Interviewer: The target is a CdiI immunity protein domain-containing protein from an unclassified Devosia: MIQSRAPKIFYKFADNVRDATPNYDSSNEEMILWGLSKFYGSNRQAELLELATCLRQMLGGQFTDEELNRFYTASDANIKYSDPSLLRAFLDDAVVIVERELT

The starting design is a 75-residue minibinder: LRPNEVRVISDNVKAKLGEEVWIQVGRKFVRPTVTAAGPDFVTYLPDSAERAAELAAAFRALEAKDPNFRVETPQ

Folding the sequences together gives this model.
Amino acid sequence: MIQSRAPKIFYKFADNVRDATPNYDSSNEEMILWGLSKFYGSNRQAELLELATCLRQMLGGQFTDEELNRFYTASDANIKYSDPSLLRAFLDDAVVIVERELT
Amino acid sequence: LRPNEVRVISDNVKAKLGEEVWIQVGRKFVRPTVTAAGPDFVTYLPDSAERAAELAAAFRALEAKDPNFRVETPQ
């Protein structure tokens, strides 16, 4: 499947994470929590649910590591991954954390 | 290449000379500066020999499994 864009909620999350300033010892969880902190107000739960749904669909096996990386680099992200598989690992962690925030 | 520089050669790289980027290496983030950039390469300079070694090792692991990706180091 060739798709030029991911859902808007994915790019909102990715753009939120862009502003994080990681340190050498920063964790994926710290970066993800920073990104989720930008979803606020009465719509927070709905947007987090939309994000979790989006991430599960993207990680459901239809995209290669390289395809996921292309969606991600279409954002203005200034965080690079030395290996595209690290992006998938980051997104896998994000699903866990978003679902934790929903409960 | 100058000491601690790591060059990546790939047709899928883009960077601006002088920018700082965060590169995730395993569970760590390395923050090199771009010291040279061209249409198919980027040269990174991390802030220490230790960070350079970590970055180089990570990119060499990718080089071993991706035929379109090469790494150069000063030695």

Which site are we looking at?

Designer: The target's strand I79 to Y81, its flanking loops and helices, and the neighbouring loop T21 to S26. The starting binder has no reliable placement there. All structures and effects come from computer predictions of the interface, not measurements.

Interviewer: Would changing the binder's I to M at position 23 hurt how it sticks?

Designer: Yes, it's predicted to hurt. Neither version settles into a trustworthy pose, so contacts can't explain why. I23 stays in the second strand.

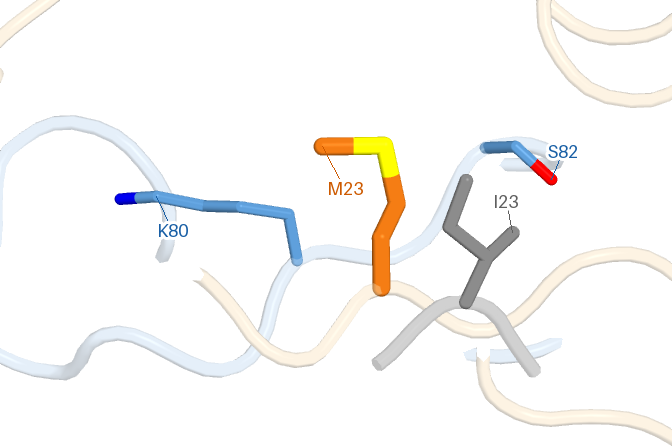
I to M at position 23 near target K80 and S82, with the old side chain gray, the new one orange and target residues blue. Only one of the repeated predictions is pictured each time, with dashes for its possible hydrogen bonds; the discussion ignores those that don't recur across predictions.

Interviewer: Does K to I at position 28 improve or spoil binding?

Designer: It's predicted to spoil it. This removes a positive charge from the third strand, but with both poses uncertain, I can't identify a lost partner.

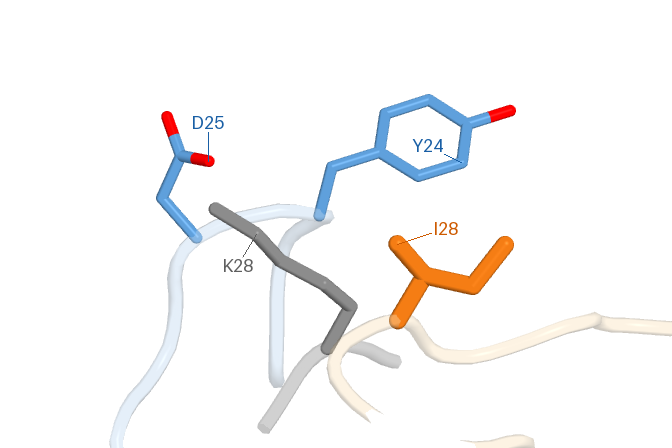
K to I at position 28, with target Y24 and D25.

Interviewer: What consequence does W to F at position 22 have?

Designer: Predicted binding becomes much stronger, and this candidate becomes the baseline. A convincing pose appears: F22, in the second strand, rests against target T21, P22, N78 and I79, while its backbone hydrogen-bonds to N78 and K80, as in a shared sheet. The smaller ring may settle more easily in this particular sequence.

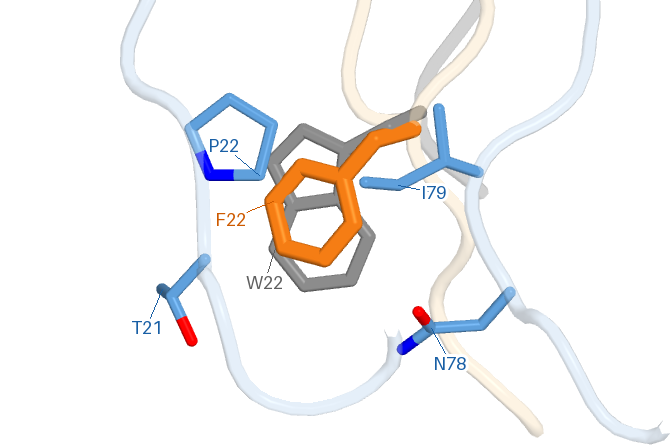
W to F at position 22, with target T21, P22, N78 and I79.

Interviewer: Predict the outcome of K to R at position 16.

Designer: Complex formation should be essentially unaffected. This loop lysine has no lasting target contact. Arginine forms a salt bridge with target D76 but approaches the positive R18, so attraction and repulsion may cancel. K16 stays.

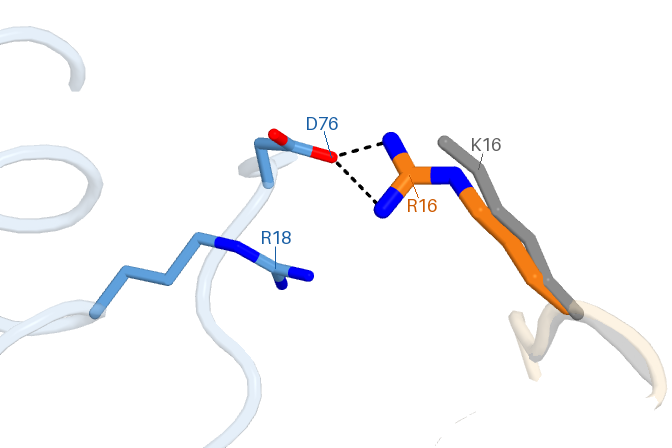
K to R at position 16, with target R18 and D76.

Interviewer: What's the verdict on F to V at position 22?

Designer: Unfavourable, with much weaker predicted binding. Valine still touches target P22 and I79 but loses T21 and N78, probably because it is too small. Despite new contacts elsewhere, binder D11 and N12 also let go of target R70 and T73. We keep F22.

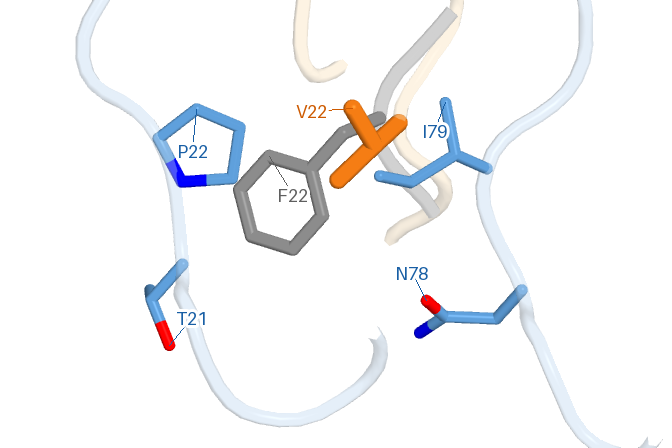
F to V at position 22, with target T21, P22, N78 and I79.

Interviewer: Would F to M at position 59 hurt?

Designer: Yes, it's predicted to hurt badly. Both side chains lie against target S82 from the binder's helix, so contacts don't explain it. Perhaps the rigid ring supports the binder's own fold.

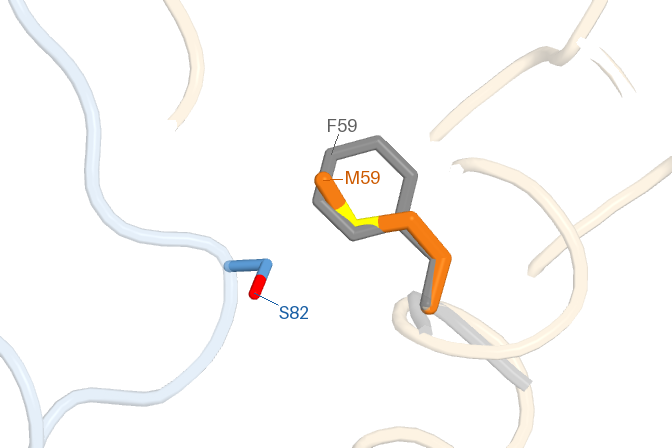
F to M at position 59, with target S82.

Interviewer: Does K to D at position 28 improve or spoil things?

Designer: It should spoil binding severely. Lysine lies against target Y24, whereas aspartate finds no stable partner. The binder shifts, making new contacts but losing the grip of D11 and N12 on target R70 and T73. Since isoleucine also does worse, length and positive charge may both matter beside the target's acidic D25.

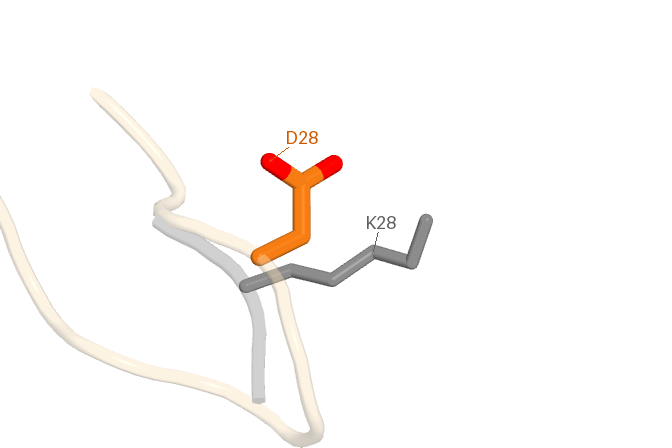
K to D at position 28, with the old binder laid onto the new pose and no target residue close enough to draw.

Interviewer: What follows from K to A at position 14?

Designer: Little or nothing; predicted binding is about the same. This loop lysine touches target T73 and hydrogen-bonds to the backbone of A74 and S75. Alanine keeps only the bond from its own backbone to K80, suggesting the side chain's contacts are dispensable. The baseline keeps K14.

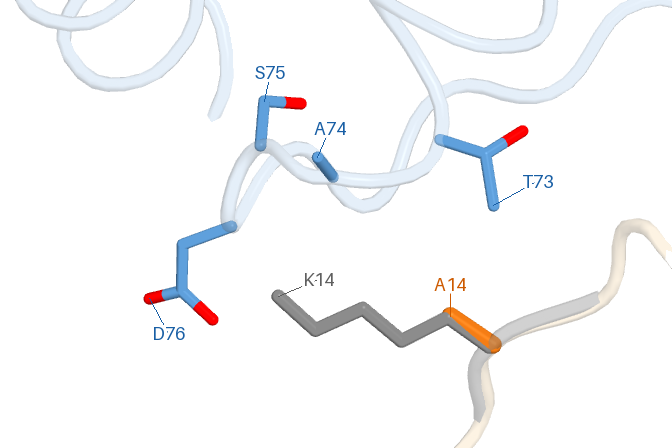
K to A at position 14, with target T73, A74, S75 and D76.

Interviewer: What do you predict for I to L at position 23?

Designer: Complex formation is predicted to be strongly disfavoured. Both residues contact target K80 and S82, but binder D11 and N12 again lose R70 and T73, despite gains elsewhere. Isoleucine branches next to the backbone, which suits strands and may keep this one aligned better than leucine or methionine can.

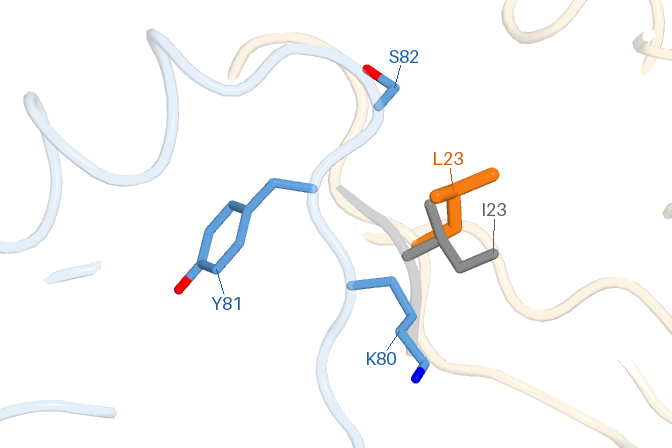
I to L at position 23, with target K80, Y81 and S82.

Interviewer: And the verdict on L to R at position 62?

Designer: Favourable: predicted binding improves, giving a new baseline. Arginine keeps this helix position's contact with target P84 and adds a salt bridge to E66. Its long stem can plausibly replace leucine's packing while its tip reaches the acid. Binder K14 also gains a salt bridge with target D76.

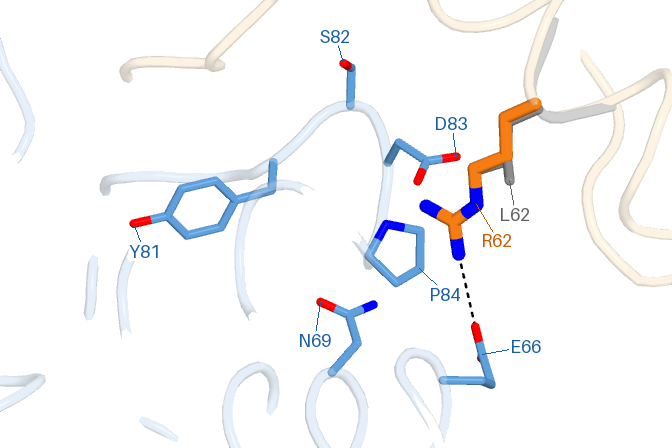
L to R at position 62, with target E66, N69, Y81, S82, D83 and P84.

Interviewer: On this baseline, would K to R at position 16 hurt?

Designer: No, likely no real effect. The previously unengaged position again pairs with target D76 and sits near R18. Binder E19 gains a salt bridge to R18, but K14 loses its own to D76. That looks like an even trade, and K16 remains.

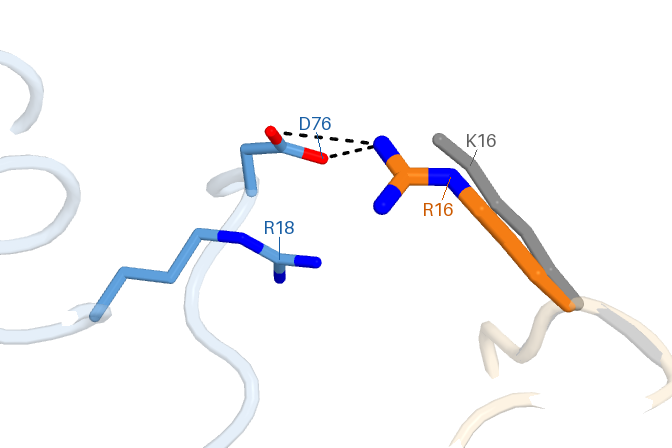
K to R at position 16, with target R18 and D76.

Interviewer: Does I to K at position 23 improve or spoil binding?

Designer: It's expected to spoil it badly. Isoleucine's packing on target K80 and S82 gives way to no dependable pose at all. Lysine lacks that strand-friendly branching, and its charge may be unwelcome near K80.

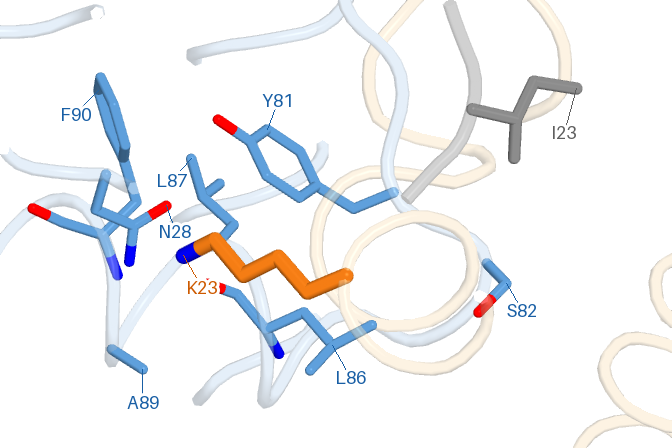
I to K at position 23, laid onto the earlier pose, with target N28, Y81, S82, L86, L87, A89 and F90.

Interviewer: What consequence does P to S at position 32 have?

Designer: Predicted binding becomes stronger, and the baseline takes S32. Neither residue steadily touches the target, so the effect seems indirect; removing proline may relax the third strand. Binder E20 gains a backbone hydrogen bond to target N78, and F29 reaches I79, while F22's ring leaves both.

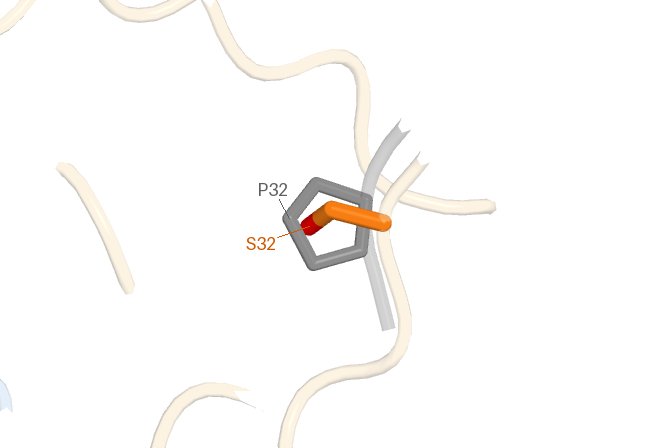
P to S at position 32, with no target residue close enough to draw.

Interviewer: Predict the outcome of A to N at position 58.

Designer: It should leave complex formation much as it is. Either residue only grazes target S82 from the helix, so the added amide apparently finds little to do. A58 stays.

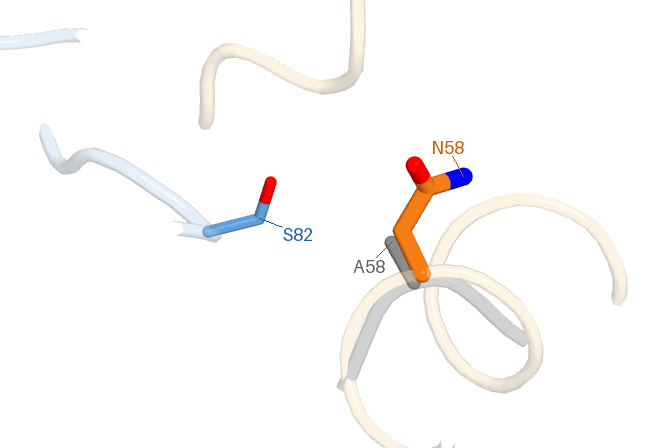
A to N at position 58, with target S82.

Interviewer: What's the verdict on F to M at position 29?

Designer: Neutral, with predicted binding about level. Both residues, in the third strand, touch target P22 and I79 and share backbone hydrogen bonding with Y24. Methionine trades S26 for packing on Y24 and M31, and binder F22 regains I79. A flexible hydrophobic chain seems adequate, but F29 stays.

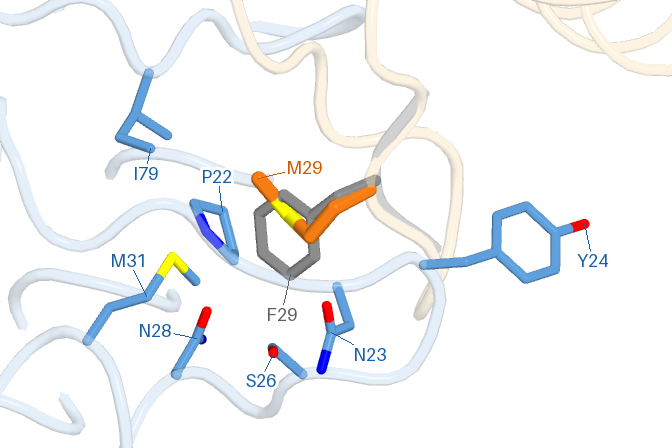
F to M at position 29, with target P22, N23, Y24, S26, N28, M31 and I79.

Interviewer: Would F to W at position 22 hurt now?

Designer: No, likely no real effect. Tryptophan keeps the backbone bonds and the packing on target T21 and P22, adds packing on N78 and I79, and hydrogen-bonds to P22's backbone. So phenylalanine's earlier advantage depends on context: with R62 and S32 present, either ring serves. F22 stays.

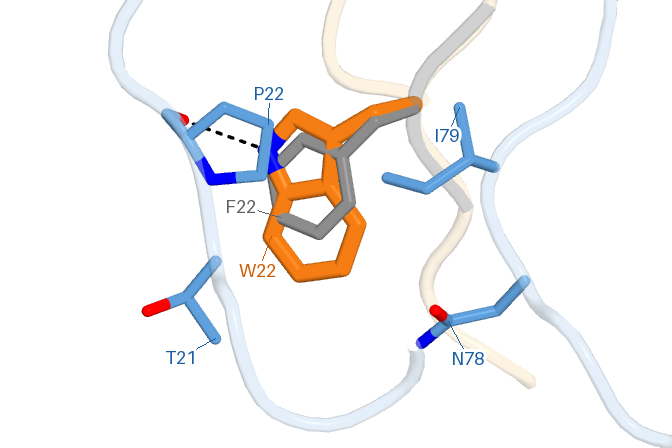
F to W at position 22, with target T21, P22, N78 and I79.

Interviewer: Which design comes out best overall?

Designer: The one with W to F at position 22, L to R at position 62 and P to S at position 32. It has a confident modelled interface and far better predicted binding than the start: LRPNEVRVISDNVKAKLGEEVFIQVGRKFVRSTVTAAGPDFVTYLPDSAERAAELAAAFRAREAKDPNFRVETPQ

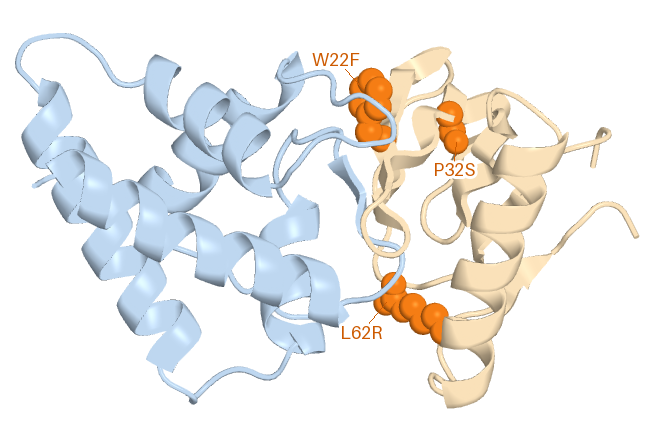
The whole final complex, with the target pale blue, the binder pale orange and side chains that differ from the start as orange spheres.

Interviewer: So what does this target want from a binder?

Designer: The predictions favour a binder strand, positions 20 to 24, whose backbone pairs with target N78, K80 and S82. It does best with an aromatic ring at 22 and isoleucine at 23. Alongside, they favour lysine at 28 against target Y24 and D25, and phenylalanine or methionine at 29 over P22 and I79, with serine over proline at 32.

In the binder's helix, they favour phenylalanine at 59 and arginine at 62, reaching target E66. Binder D11 and N12 look worth preserving, since several large setbacks break their hold on target R70 and T73, though neither is changed directly. Positions 14, 16 and 58 tolerate the changes tried. The predictions argue against shrinking 22 to valine, removing the lysine at 28, and even mild-looking hydrophobic swaps at 23 or 59.